# Mutations in a helical minibinder against chicken VSIG1

The target was the Ig-like V-type domain of chicken V-set and immunoglobulin domain-containing protein 1 (VSIG1): VVVTVPEKTVNVKTGGNATLLCTYTSSQPLGNFFIQWSFYSAKESQLHTIYYYSEGQSYSYGEFKDRITAATSPGNASITISNMQPSDTGSYTCEVFSPQDDAGQSQKSVIVNVL

The starting design was a 66-residue minibinder: SLEAEVWRARDELAAIARERARRDDELRAAGAGDREYNRVIGPIERRGERARERFVRLIRELSASQ

Predicted structure:
Amino acid sequence: VVVTVPEKTVNVKTGGNATLLCTYTSSQPLGNFFIQWSFYSAKESQLHTIYYYSEGQSYSYGEFKDRITAATSPGNASITISNMQPSDTGSYTCEVFSPQDDAGQSQKSVIVNVL
Amino acid sequence: SLEAEVWRARDELAAIARERARRDDELRAAGAGDREYNRVIGPIERRGERARERFVRLIRELSASQ
Repeated sequence: VVVTVPEKTVNVKTGGNATLLCTYTSSQPLGNFFIQWSFYSAKESQLHTIYYYSEGQSYSYGEFKDRITAATSPGNASITISNMQPSDTGSYTCEVFSPQDDAGQSQKSVIVNVL
Repeated sequence: SLEAEVWRARDELAAIARERARRDDELRAAGAGDREYNRVIGPIERRGERARERFVRLIRELSASQ
């Protein structure tokens, strides 16, 4: 699976919405694949899961619960995060995992600055 | 913690997928027939399915806990 993040940096205003673009392609049928978004805040020095997609179901977590709207089309792993706050500034990683398409996971990151 | 279990389960899935890919490459390079291929790959795929079911349960449980 090949993941593409065309916008490596996203700048948004406090209270605004951030769209984090992520697309994926595969040379094989994907089967039961997963999409994961994670968030790294330098303040916490930890990665936290904020979103999973599996088998037609989406899950949002932590401070991002109820703030994530996910793309619904095949090949699209993009998310929109509502009501961005300065504490949401950091690195967001898109990862698509498919056991049918090679051993590896494919992941790319987006830097989000909330101004 | 439940989030830590989710990360471990994800890592296990990734490791199984890498093992499968490595063994698949080795078997193709060796010209393995279907019987030998299935003997080697079948157990890995069964292990992967169990790991996937656990991972799905854990991400659902994490969501329900919040």

The site lay across the target's strands and adjoining loops, where aromatic residues F34, Y52, Y59, Y61 and F97 were accompanied by acidic E55 and E95. Binder helix 1 ran from target L47 and T49 toward E95 and F97, while helix 2 ran from N32 and F34 toward Y61. All structures and binding effects described here were predicted by computation, not measured.

Design 1. The starting design served as the first running best. E3->T replaced a helix 1 glutamate that hydrogen-bonded to the backbone of target T49. Computed binding went down, and the variant could not be placed reliably on the target. Threonine was probably too short to reach the same backbone group.

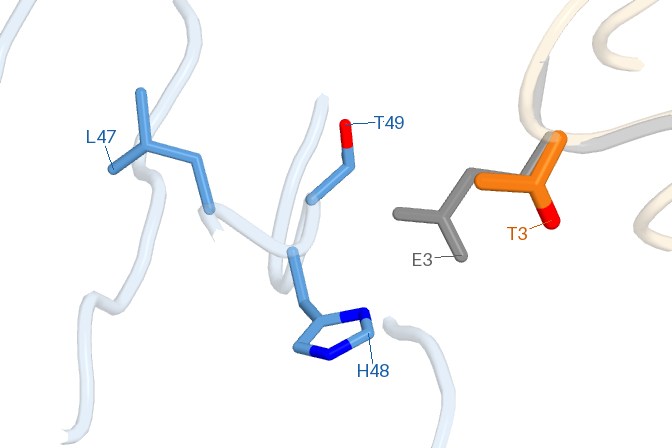
E3->T overlaid on the earlier pose near target L47, H48 and T49, with the old side chain gray, the new one orange and target residues blue. Only one of the repeated predictions is pictured each time, with dashes for its possible hydrogen bonds; the text goes by what most predictions agree on, which may be fewer bonds.

Design 2. R18->G removed a helix 1 side chain that had no consistent contact with the target. The mutation was predicted to impair binding and left the binding mode uncertain. The contacts did not explain this, although glycine's flexibility may have destabilized the helix.

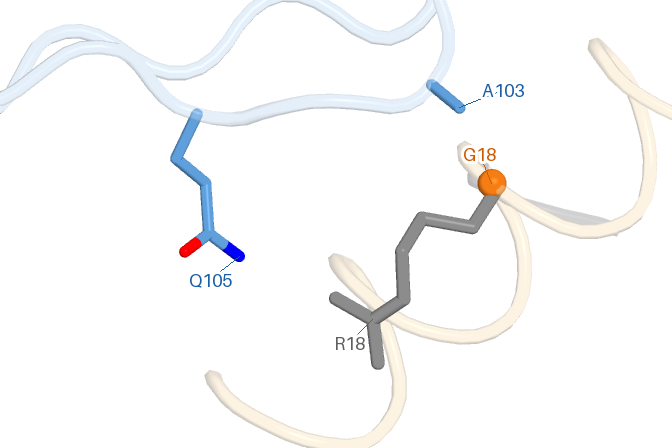
R18->G overlaid on the earlier pose, with target A103 and Q105.

Design 3. In helix 2, R60->M replaced an arginine that lay against target Y59. Computed binding went down sharply, and no dependable complex emerged. Methionine offered a long, flexible chain but no charged tip, suggesting that the guanidinium group mattered here.

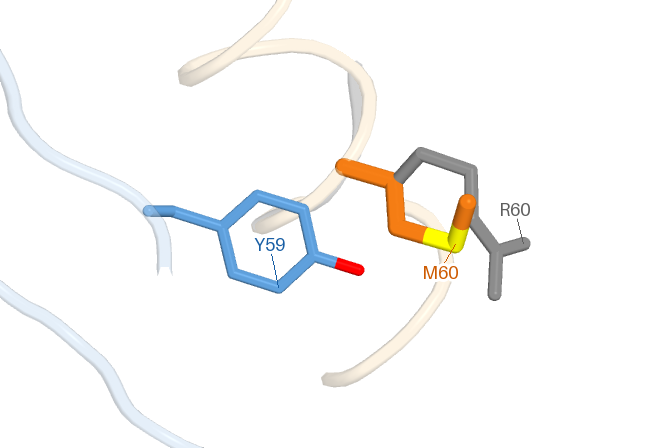
R60->M overlaid on the earlier pose beside target Y59.

Design 4. Q66->W changed the binder's C-terminal residue, which touched target Y61 and hydrogen-bonded to the backbone of G62. This was expected to reduce affinity. The new contacts could not be assigned, but the large indole ring may have fitted poorly against this target loop.

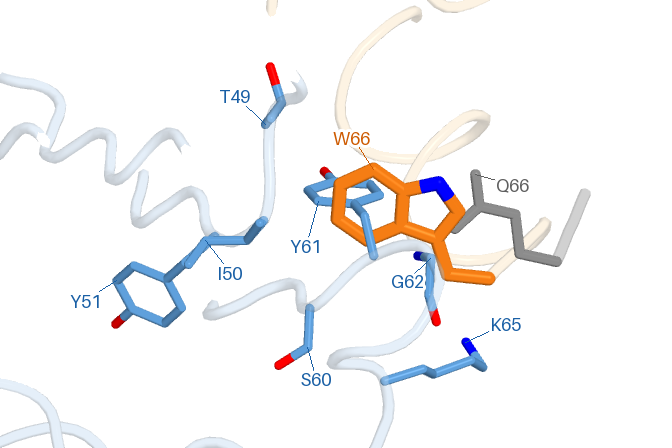
Q66->W overlaid on the earlier pose near target Y61, G62 and K65.

Design 5. W7->M replaced the helix 1 tryptophan that covered target Q36, S38 and L47. Computed binding went down. The binder's placement became uncertain, perhaps because a narrow, flexible chain could not cover that patch as a broad ring had.

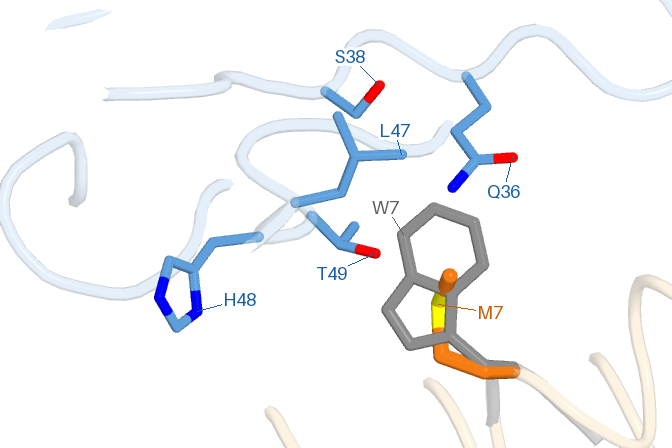
W7->M overlaid on the earlier pose near target Q36, S38 and L47.

Design 6. S63->A removed the hydroxyl from a helix 2 serine that contacted target Y59 and Y61 and, through its backbone, hydrogen-bonded to K65. The mutation was predicted to improve binding, and this design became the running best. A63 still touched both tyrosines but lost the bond to K65. Alanine's preference for helices, or a less polar surface against the rings, may have accounted for the gain.

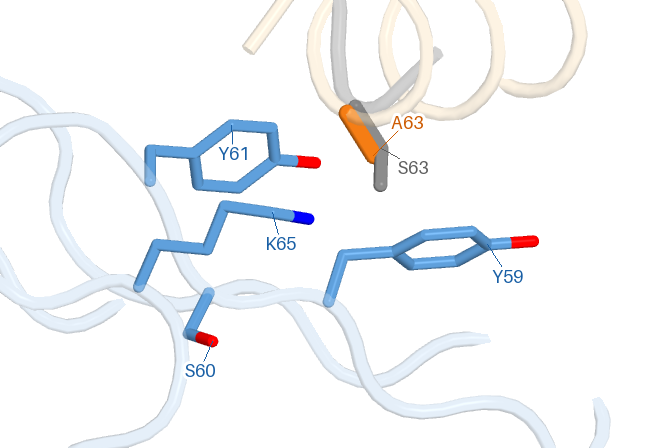
S63->A with target Y59, S60, Y61 and K65.

Design 7. I59->S replaced a helix 2 isoleucine that rested on target Y52 and Y59 and used its backbone to hydrogen-bond to Y61. Computed binding was essentially unchanged, and the mutation was not carried forward. The binder adopted a different pose, however, with S59 against target F97 and P99. The result therefore did not show that serine could stand in for isoleucine in the original arrangement.

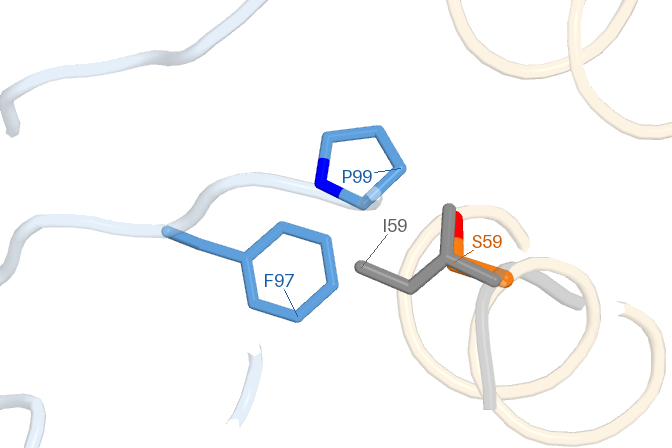
I59->S with target F97 and P99, the old binder overlaid on the new pose.

Design 8. E3->R reversed the charge of the binder residue that hydrogen-bonded to the backbone of target T49. It was expected to reduce affinity greatly, and no trustworthy pose was obtained. A glutamate side chain can accept a hydrogen bond from a backbone amide, whereas arginine's cannot. Together with E3->T, this suggested a need for an acceptor with sufficient reach.

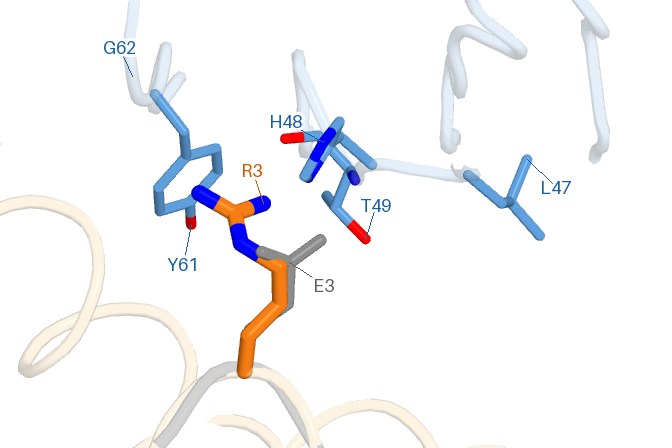
E3->R overlaid on the earlier pose near target L47, H48 and T49.

Design 9. R10->Q neutralized a helix 1 arginine that, in the running best, contacted target F34 and formed a salt bridge with E95. Computed binding went down steeply, leaving the interface poorly defined. The shorter, uncharged glutamine probably could not replace the ion pair.

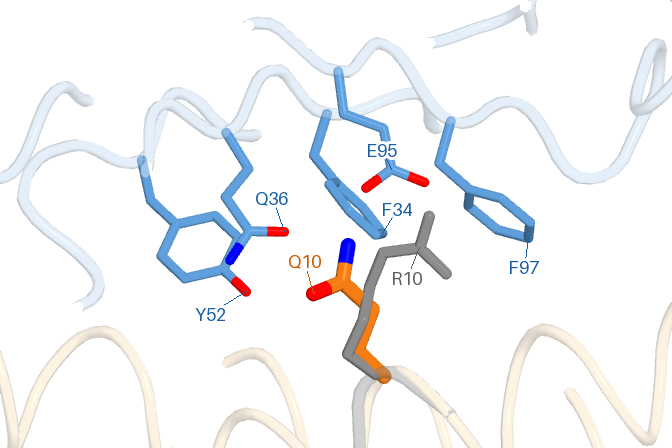
R10->Q overlaid on the earlier pose near target F34, E95 and F97.

Design 10. Q66->K put a lysine in place of the terminal glutamine that touched target Y61 and bonded to the G62 backbone. The mutation was predicted to impair binding severely. No reliable contacts could be read from the model, but repulsion from nearby target K65 was a plausible cause.

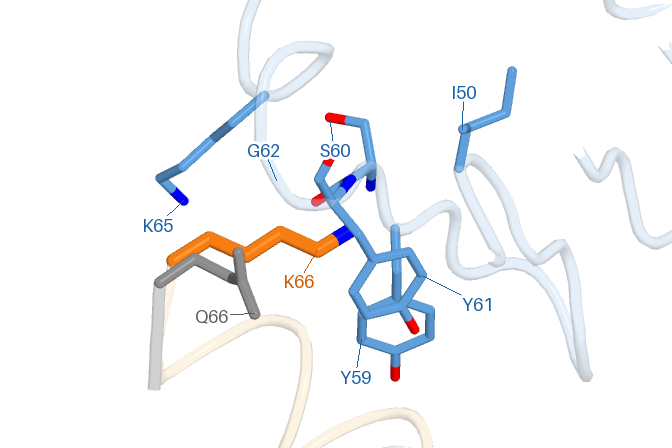
Q66->K overlaid on the earlier pose near target Y61, G62 and K65.

Design 11. R10->L substituted a hydrophobic side chain for the arginine that met target F34 and paired with E95. This was expected to reduce affinity substantially, and the binder found no convincing position. As with glutamine, loss of the positive charge was the likely reason, though both replacements also had less reach.

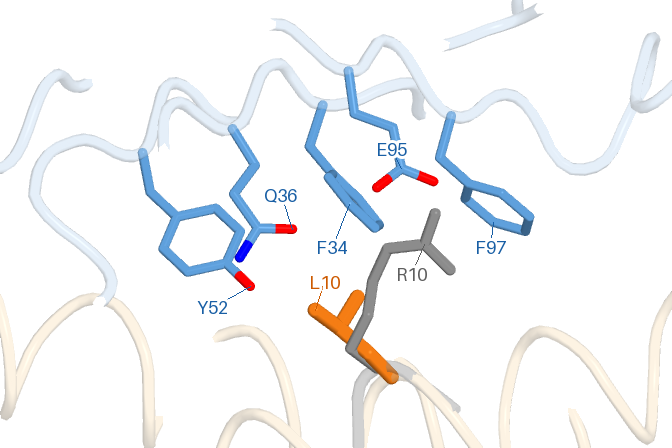
R10->L overlaid on the earlier pose near target F34, E95 and F97.

Design 12. W7->Y placed a smaller aromatic ring where tryptophan lay over target Q36, S38 and L47. Computed binding went down. Y7 hydrogen-bonded to both the backbone and the side chain of target T49 but gave up the original packing. Along with W7->M, this suggested that broad coverage of the patch was worth more than added polar contacts.

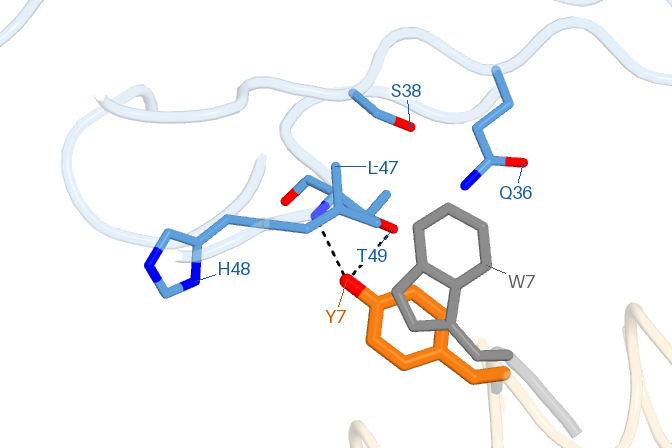
W7->Y with target Q36, S38, L47 and T49.

Design 13. F55->W enlarged a helix 2 ring that sat against target F34 and Y52. The mutation was predicted to impair binding strongly, and the resulting pose was doubtful. The space beside these target rings may have been too tight for an indole.

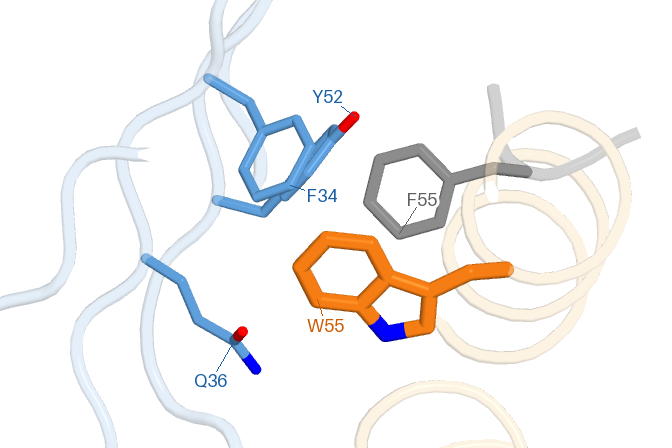
F55->W with target F34, Q36 and Y52.

Design 14. A14->K introduced a long, positive side chain in helix 1, where alanine had only grazed target F97. Computed binding went up markedly, and the mutation joined S63->A in the running best. K14 formed a salt bridge with target E95 and lay against F97. Elsewhere, binder A17 gained contact with target P99, while binder R52 lost contact with N32. Lysine probably suited this spot because its hydrocarbon stem could cover the ring while its amine reached the acid.

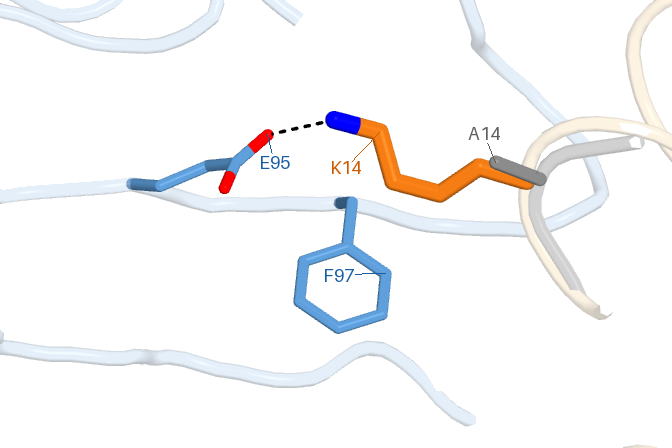
A14->K with target E95 and F97.

Design 15. F55->L put a smaller, aliphatic residue in place of the phenylalanine, which by then contacted target F34, Y52 and F97. It was expected to enhance affinity and was kept in the running best. L55 retained F34 and F97 but no longer touched Y52. Binder R10 switched its hydrogen bond from target Q36 to Q107, binder K14 added packing against E95, and binder R52 regained N32. Given the result with tryptophan, less bulk here may have let both helices settle more comfortably.

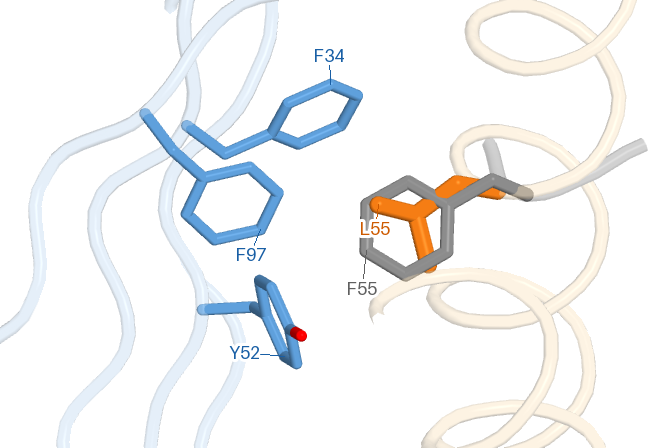
F55->L with target F34, Y52 and F97.

Design 16. Q66->Y replaced the glutamine that touched target Y61, bonded to the G62 backbone and now also bonded to K65 through its own backbone. Predicted binding held about level, so the running best kept glutamine. Y66 preserved the Y61 and K65 contacts and leaned on G62 instead of hydrogen-bonding to it. That bond thus appeared replaceable, pointing to size and charge as the likelier problems with tryptophan and lysine, respectively.

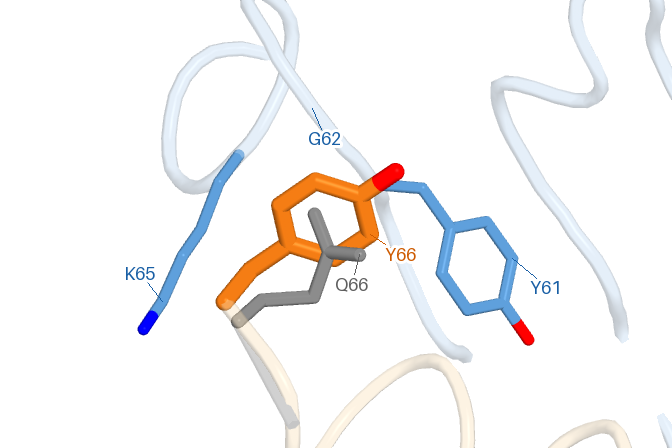
Q66->Y with target Y61, G62 and K65.

Design 17. E3->R was applied to the updated running best, in which the glutamate hydrogen-bonded to target H48 and the T49 backbone and also rested against T49. Computed binding went far down, with no well-defined complex. The gains at binder positions 14 and 55 apparently could not make up for reversing this charge.

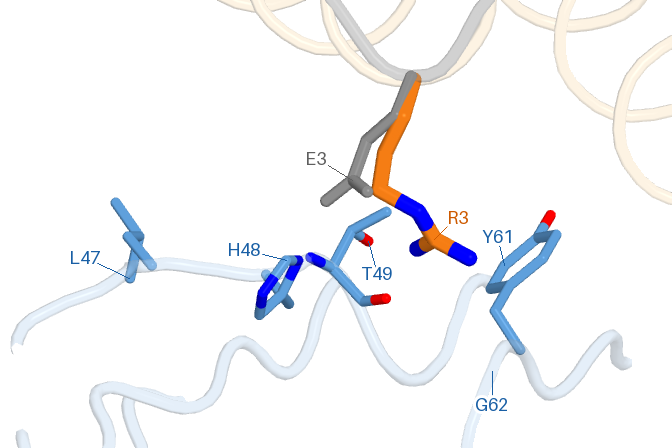
E3->R overlaid on the earlier pose, with target H48, T49, Y61 and G62.

The best design overall carried A14->K, F55->L and S63->A, had a confidently modelled interface, and was predicted to bind far better than the start: SLEAEVWRARDELKAIARERARRDDELRAAGAGDREYNRVIGPIERRGERARERLVRLIRELAASQ

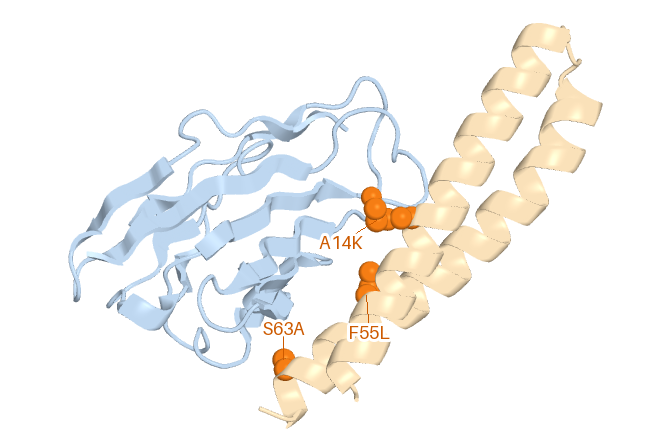
The whole final complex, with the target pale blue, the binder pale orange and the side chains of binder K14, L55 and A63 as orange spheres.

On helix 1, the predictions favored long, positive side chains at positions 10 and 14, where arginine and lysine both paired with target E95 and lay against F97. They also favored glutamate at position 3, hydrogen-bonding to target H48 and T49, and tryptophan at position 7, covering Q36, S38 and L47.

On helix 2, they favored a medium-sized hydrophobic residue at position 55 against target F34 and F97, and alanine at position 63 against Y59. Arginine was preferred at position 60, where in the best design it engaged target Y59 and formed a salt bridge with E55. Isoleucine at position 59 appeared to help hold the pose, and the terminal position 66 accepted glutamine or tyrosine.

The predictions argued against neutralizing binder R10 or R60, shortening E3 or reversing its charge, and shrinking W7. They also disfavored tryptophan at position 55, tryptophan or lysine at position 66, and glycine at helical position 18, even though that position made no steady contact with the target.